The starting design is a 67-residue helical minibinder with no reliably predicted position on its target, cytotoxic T-lymphocyte protein 4 from Colubroidea. All structures here are computed, and every binding outcome is inferred from them rather than measured.

Target: MEVTQPAFMMVKISEAAHFECEIKNLGNAEDLTVTLFKEDNGSIEICASAFTRDGIILGHQKENHRCQVYPGHDWVNVTVLGLQSSDAGLYICQIERISPPPYYPVKGKGTQLFVIVSHREGKFHSELSKLMIVAEKSHDEL

Starting design: QNETAFEQLAKMVKQMPDPEDKKMLIEFVQAIKSGDEEKMQEMIREAEDPKLKMILFALYMMAQASQ

Residues belong to the binder unless marked as the target's.

## Variant 1

Gln1Ser + Gln8Ile + Lys33Leu + Ser66Gln is predicted to bind more strongly than the start and becomes the running best. A defined pose appears, with Leu33 of helix 2 against target Met10, Phe114, Ile116, His125 and Leu128, and Gln66 against target Arg120 and Phe124. Ser1 and Ile8 make no consistent contact. Leucine plausibly suits that largely nonpolar patch better than charged lysine, though its effect is not isolated.

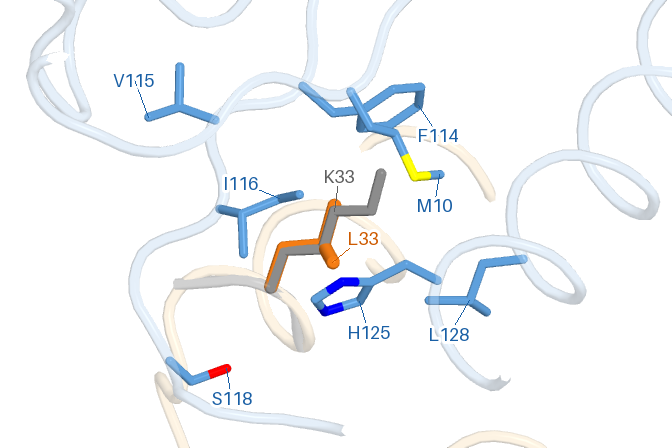
Lys33Leu near target Met10, Phe114 and Leu128, with the old binder overlaid on the new pose, the old side chain gray, the new orange and target residues blue. Dashes in these pictures mark polar contacts in a single prediction; the text counts only contacts that most of the models share.

## Variant 2

Ala5Asn + Met12Tyr improves predicted binding and is kept. Neither helix 1 position engaged the target steadily before. Now Asn5 lies against target Phe114 and hydrogen-bonds to the backbone of target Val115, while Tyr12 hydrogen-bonds to target Gln112. The pose shifts, bringing Ile8 onto target Ala88, Gln112 and Phe114. The new polar groups may help align the helix with the target's strand.

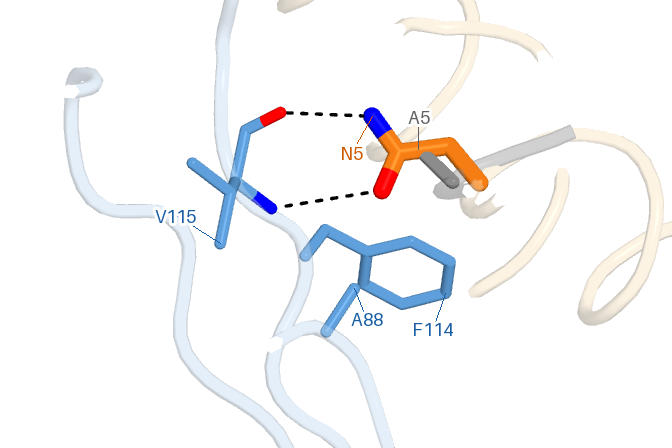
Ala5Asn near target Ala88, Phe114 and Val115, with the old binder overlaid on the new pose.

## Variant 3

With Lys14Arg + Gln30Lys, binding is expected to increase, and both mutations carry forward. Arg14 rests on target Val134 as lysine did, and position 30, previously unengaged, just grazes target Met132. These small differences do not explain the gain.

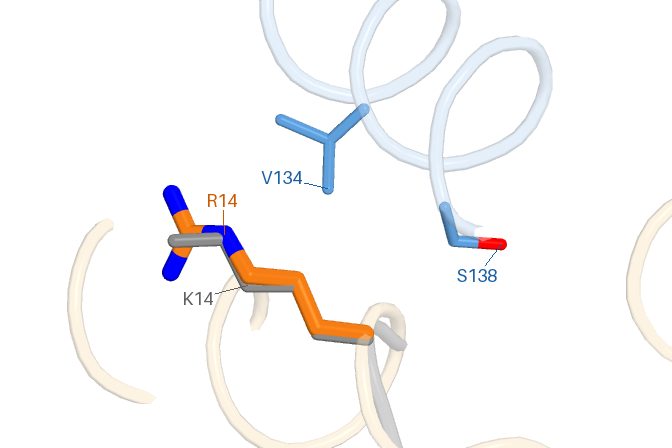
Lys14Arg beside target Val134 and Ser138.

## Variant 4

Thr4Glu + Asn5Thr + Phe6Met + Met62Ile is modelled to bind less strongly than the running best and is dropped. Thr5 preserves the backbone hydrogen bond, position 4 moves from target Ala88 to target Ser85 and Ser86, and Ile62 adds target Ile116. Phe6 covered target Phe124, Glu127 and Leu128, whereas Met6 reaches only the glutamate. Losing the ring's nonpolar contacts may contribute.

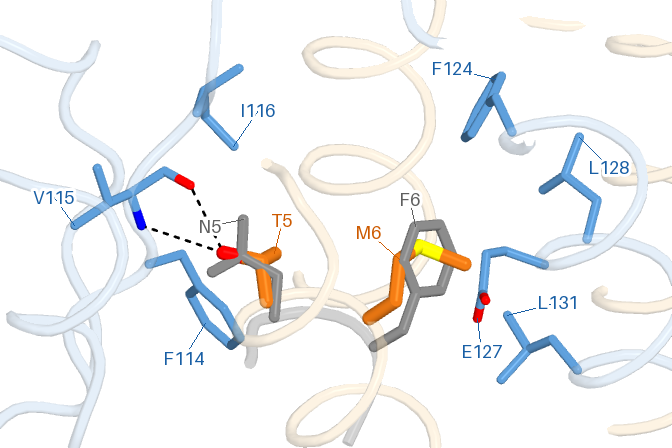
Phe6Met and Asn5Thr with target Phe114, Val115, Phe124, Glu127 and Leu128.

## Variant 5

Ile8Val + Ala10Gly weakens predicted binding and is not kept. Val8 retains isoleucine's partners, but where Ala10 sat against target Val134, Gly10 only brushes the surface. Asn2 also loses its hydrogen bond to the backbone of target Val117. Each mutation removes a carbon, and glycine may additionally loosen helix 1.

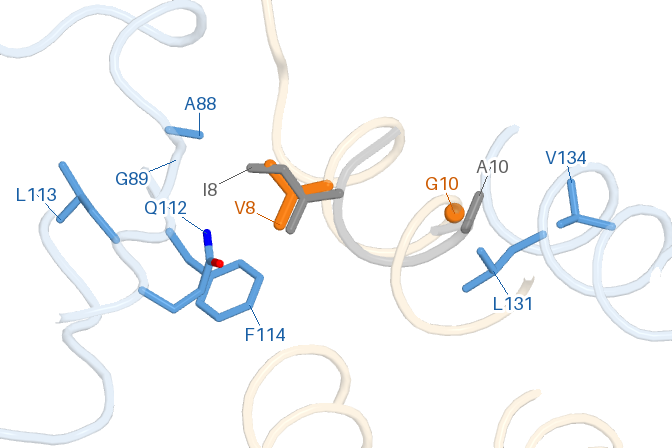
Ile8Val and Ala10Gly with target Ala88, Gln112, Phe114 and Val134.

## Variant 6

With Asn5Met + Ala10Arg, binding is expected to fall sharply, so the running best stands. Arg10 gains a salt bridge to target Glu127. Met5 stays on target Phe114 but cannot reproduce asparagine's hydrogen bond to target Val115, and Leu9 loses target Leu131. These losses may outweigh the new charge pair.

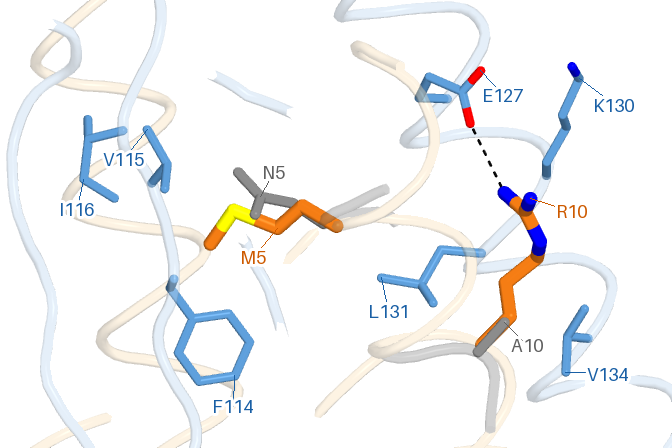
Asn5Met and Ala10Arg with target Phe114, Val115, Glu127 and Val134.

## Variant 7

Leu9Phe + Met16Glu is predicted to bind far less strongly and is discarded. Phe9 meets target Phe114 and Leu131 just as leucine did, and loop position 16 has no lasting contact in either form. Yet Asn2 and Tyr12 lose their hydrogen bonds, and Ala10 leaves target Val134. The larger ring may be levering helix 1 away.

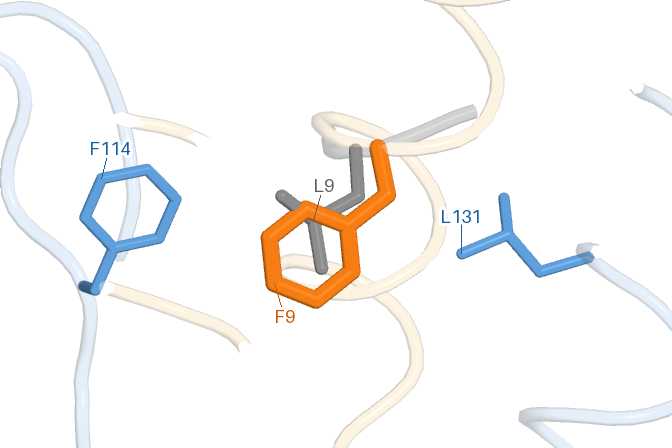
Leu9Phe with target Phe114 and Leu131.

## Variant 8

Tyr12Phe + Met54Ser + Leu59Pro + Met62Arg greatly weakens predicted binding and is rejected. No reliable pose remains. Tyr12 had hydrogen-bonded to target Gln112, which phenylalanine's ring cannot do. On helix 4, Met54 had covered target Phe8 and Phe114, Leu59 target Leu131, and Met62 target Phe124. Two polar residues and a helix-breaking proline probably disrupt that face, though their effects cannot be separated.

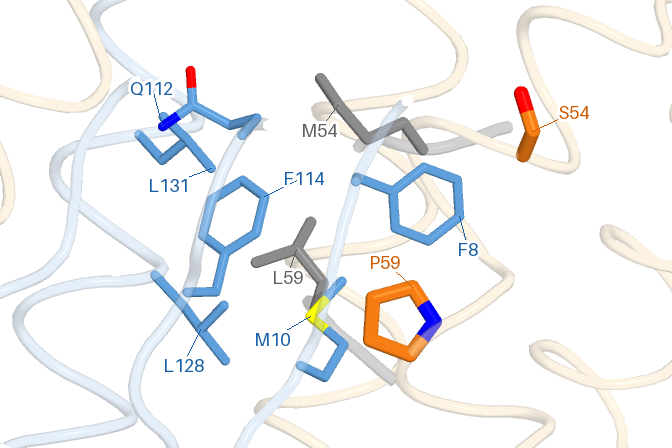
Met54Ser and Leu59Pro near target Phe8, Phe114 and Leu131, with the variant overlaid on the earlier pose.

## Variant 9

With Asn5Met + Met54Gln, binding is expected to drop steeply, and neither is kept. The binder again has no dependable placement. Likely causes are the loss of Asn5's hydrogen bond to target Val115 and a polar amide where Met54 met two target phenylalanines.

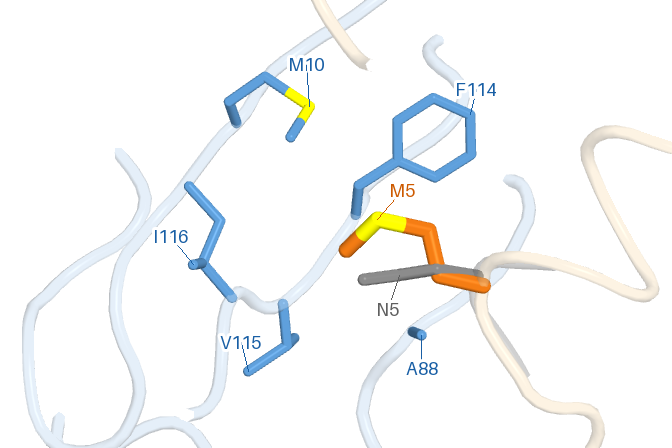
Asn5Met with target Phe114, Val115 and Ile116.

## Variant 10

Pro17Val + Ile32Phe is computed to bind less strongly and is set aside. Val17 gains a glancing contact with target Leu142. Ile32 touched only target Leu128, and Phe32 adds target Phe124 and His125. However, Asn2 and Lys22 lose hydrogen bonds and Ala10 loses target Val134, suggesting that the ring fits at a cost elsewhere.

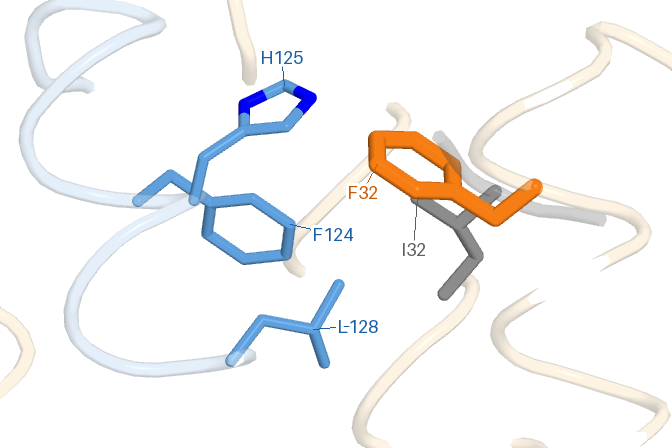
Ile32Phe with target Phe124, His125 and Leu128.

## Variant 11

Thr4Pro + Gln66Met improves predicted binding and becomes the running best. Pro4 only skims target Ala88, where threonine sat, and Met66 keeps target Phe124 but gives up a hydrogen bond to target His119. Glu3 now bonds to that histidine, and Ile32 reaches target Phe124. Proline may steady the start of helix 1, but the contacts offer no clear explanation.

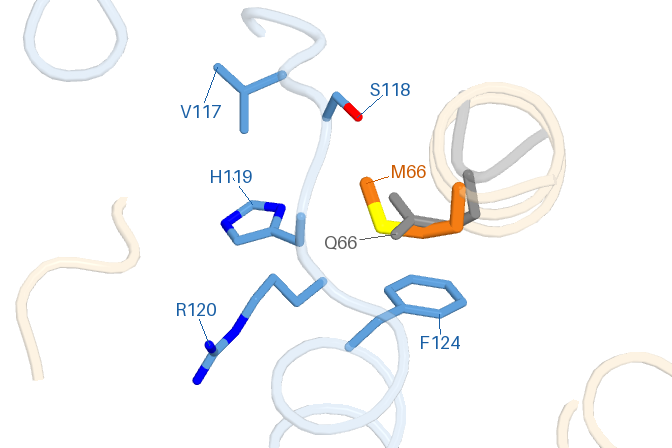
Gln66Met near target His119 and Phe124.

## Variant 12

With Glu3Leu + Asn5Thr + Phe6Met + Val29Ile, binding is expected to decrease greatly, and the variant is dropped. Thr5 keeps the backbone bond and Ile29 adds target Leu131. But Leu3 loses all of glutamate's contacts, including the bond to target His119, and Met6 again gives up target Phe124 and Leu128. Those two losses are plausible contributors.

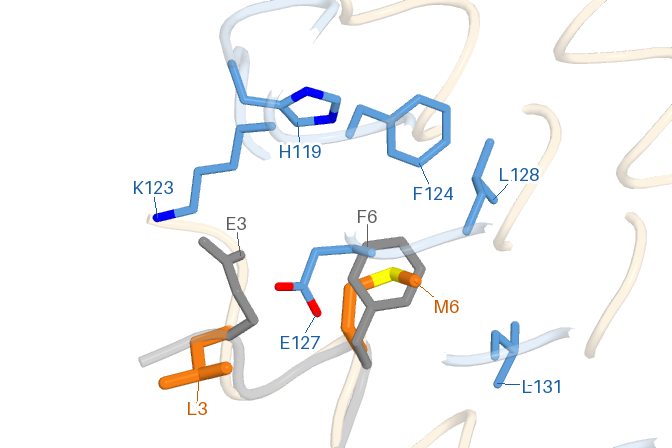
Phe6Met and Glu3Leu with target His119, Phe124, Glu127 and Leu128.

## Variant 13

Asn5His + Ile8Val is predicted to bind far less strongly and is not retained. His5 bonds to target His119, abandoning asparagine's contacts with target Phe114 and Val115. Val8 loses target Gln112, and Met54 loses target Gln112 and Phe114. The new contacts apparently cannot replace the hold on this strand.

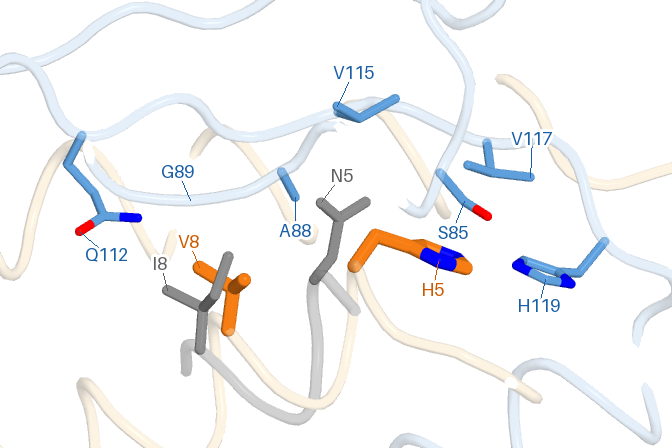
Ile8Val and Asn5His with target Ala88, Gln112, Val115 and His119.

## Variant 14

Pro19Tyr + Ile32Trp weakens predicted binding by a wide margin and is discarded. Tyr19 touches target His139 more lightly than proline did. Trp32 adds target His125 to isoleucine's partners, while Leu33 loses it. As with Phe32, the bulk may displace useful contacts, although neither aromatic is tested alone.

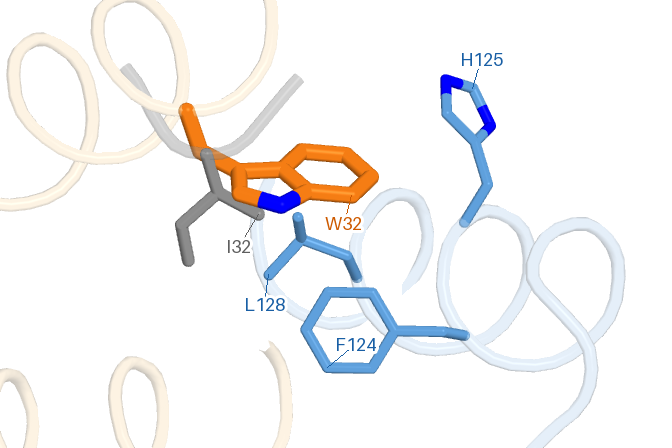
Ile32Trp with target Phe124, His125 and Leu128.

## Variant 15

With Ala58Val + Met66Gln, binding is expected to increase, and both carry forward. Val58 keeps alanine's contacts with target Met10 and Phe114 and extends to target Phe8, plausibly filling the nonpolar patch better. The restored Gln66 stays on target Phe124 and adds hydrogen bonds to target Val117 and His119. Since variant 11 improves while removing this glutamine, its contribution is uncertain.

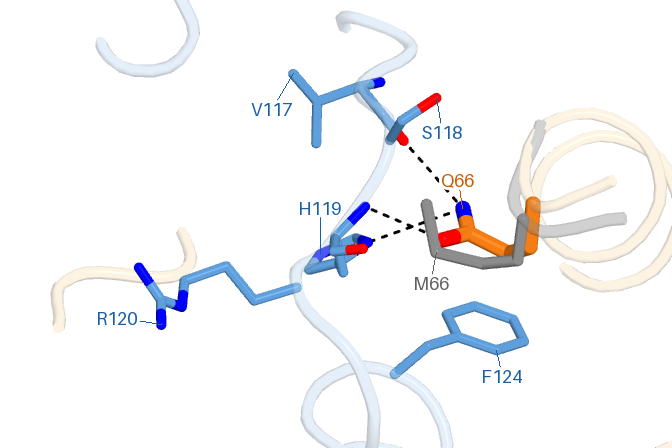
Met66Gln near target Val117, His119 and Phe124.

## Variant 16

Ile8Gln + Leu33Lys + Phe57Arg + Gln66Ala is modelled to bind far less strongly and is rejected. Gln8 gains hydrogen bonds to the backbone of target Gly89 and Leu113, and Lys33 gains one to target Ser129. In exchange, position 33 leaves target Leu128, positions 57 and 58 leave target Phe8, and Ala66 lacks glutamine's bonds. The new polar contacts seem unable to repay these losses.

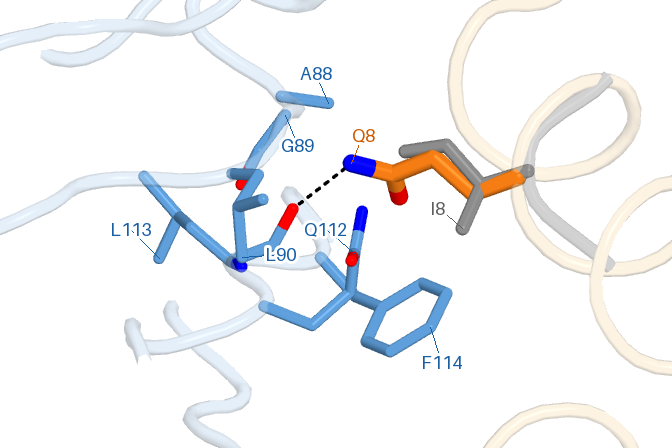
Ile8Gln with target Ala88, Gly89, Leu113 and Phe114.

## What the predictions favor

Variant 15 is the best design overall, with a confidently modelled interface and far better predicted binding than the start. It carries Gln1Ser + Thr4Pro + Ala5Asn + Gln8Ile + Met12Tyr + Lys14Arg + Gln30Lys + Lys33Leu + Ala58Val + Ser66Gln.

Final design: SNEPNFEILAKYVRQMPDPEDKKMLIEFVKAILSGDEEKMQEMIREAEDPKLKMILFVLYMMAQAQQ

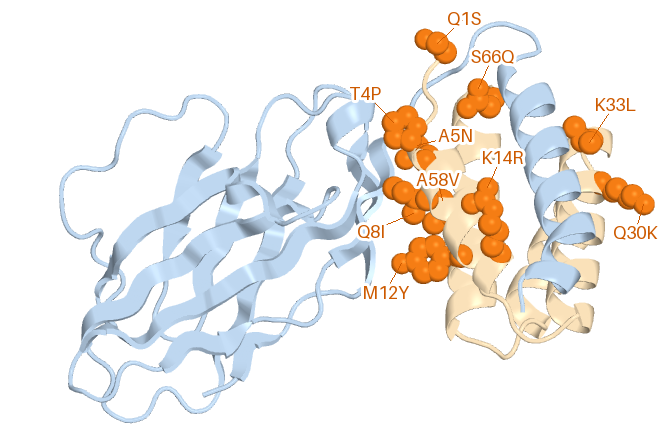
The final complex, with the target pale blue, the binder pale orange and side chains that differ from the start as orange spheres.

Every variant combines mutations, so preferences at single positions are inferences. On helix 1, the predictions favor Asn5 bonding to the backbone of target Val115 and Tyr12 bonding to target Gln112. Between them they favor nonpolar side chains: aromatic Phe6 on target Phe124 and Leu128, and aliphatic Ile8 and Leu9 on target Phe114, followed by a small Ala10.

On helix 2, they favor medium aliphatic residues at 29, 32 and 33 around target Leu128. On helix 4, they favor hydrophobic Met54, Phe57 and Val58 over the patch formed by target Phe8, Met10 and Phe114, with Leu59 on target Leu131 and Met62 on target Phe124. Position 66 accepts glutamine or methionine.

They disfavor methionine or histidine at 5, methionine at 6, aromatic bulk at 9 or 32, glycine or proline within the contacting helices, and polar or charged replacements on the hydrophobic faces, even where these add hydrogen bonds.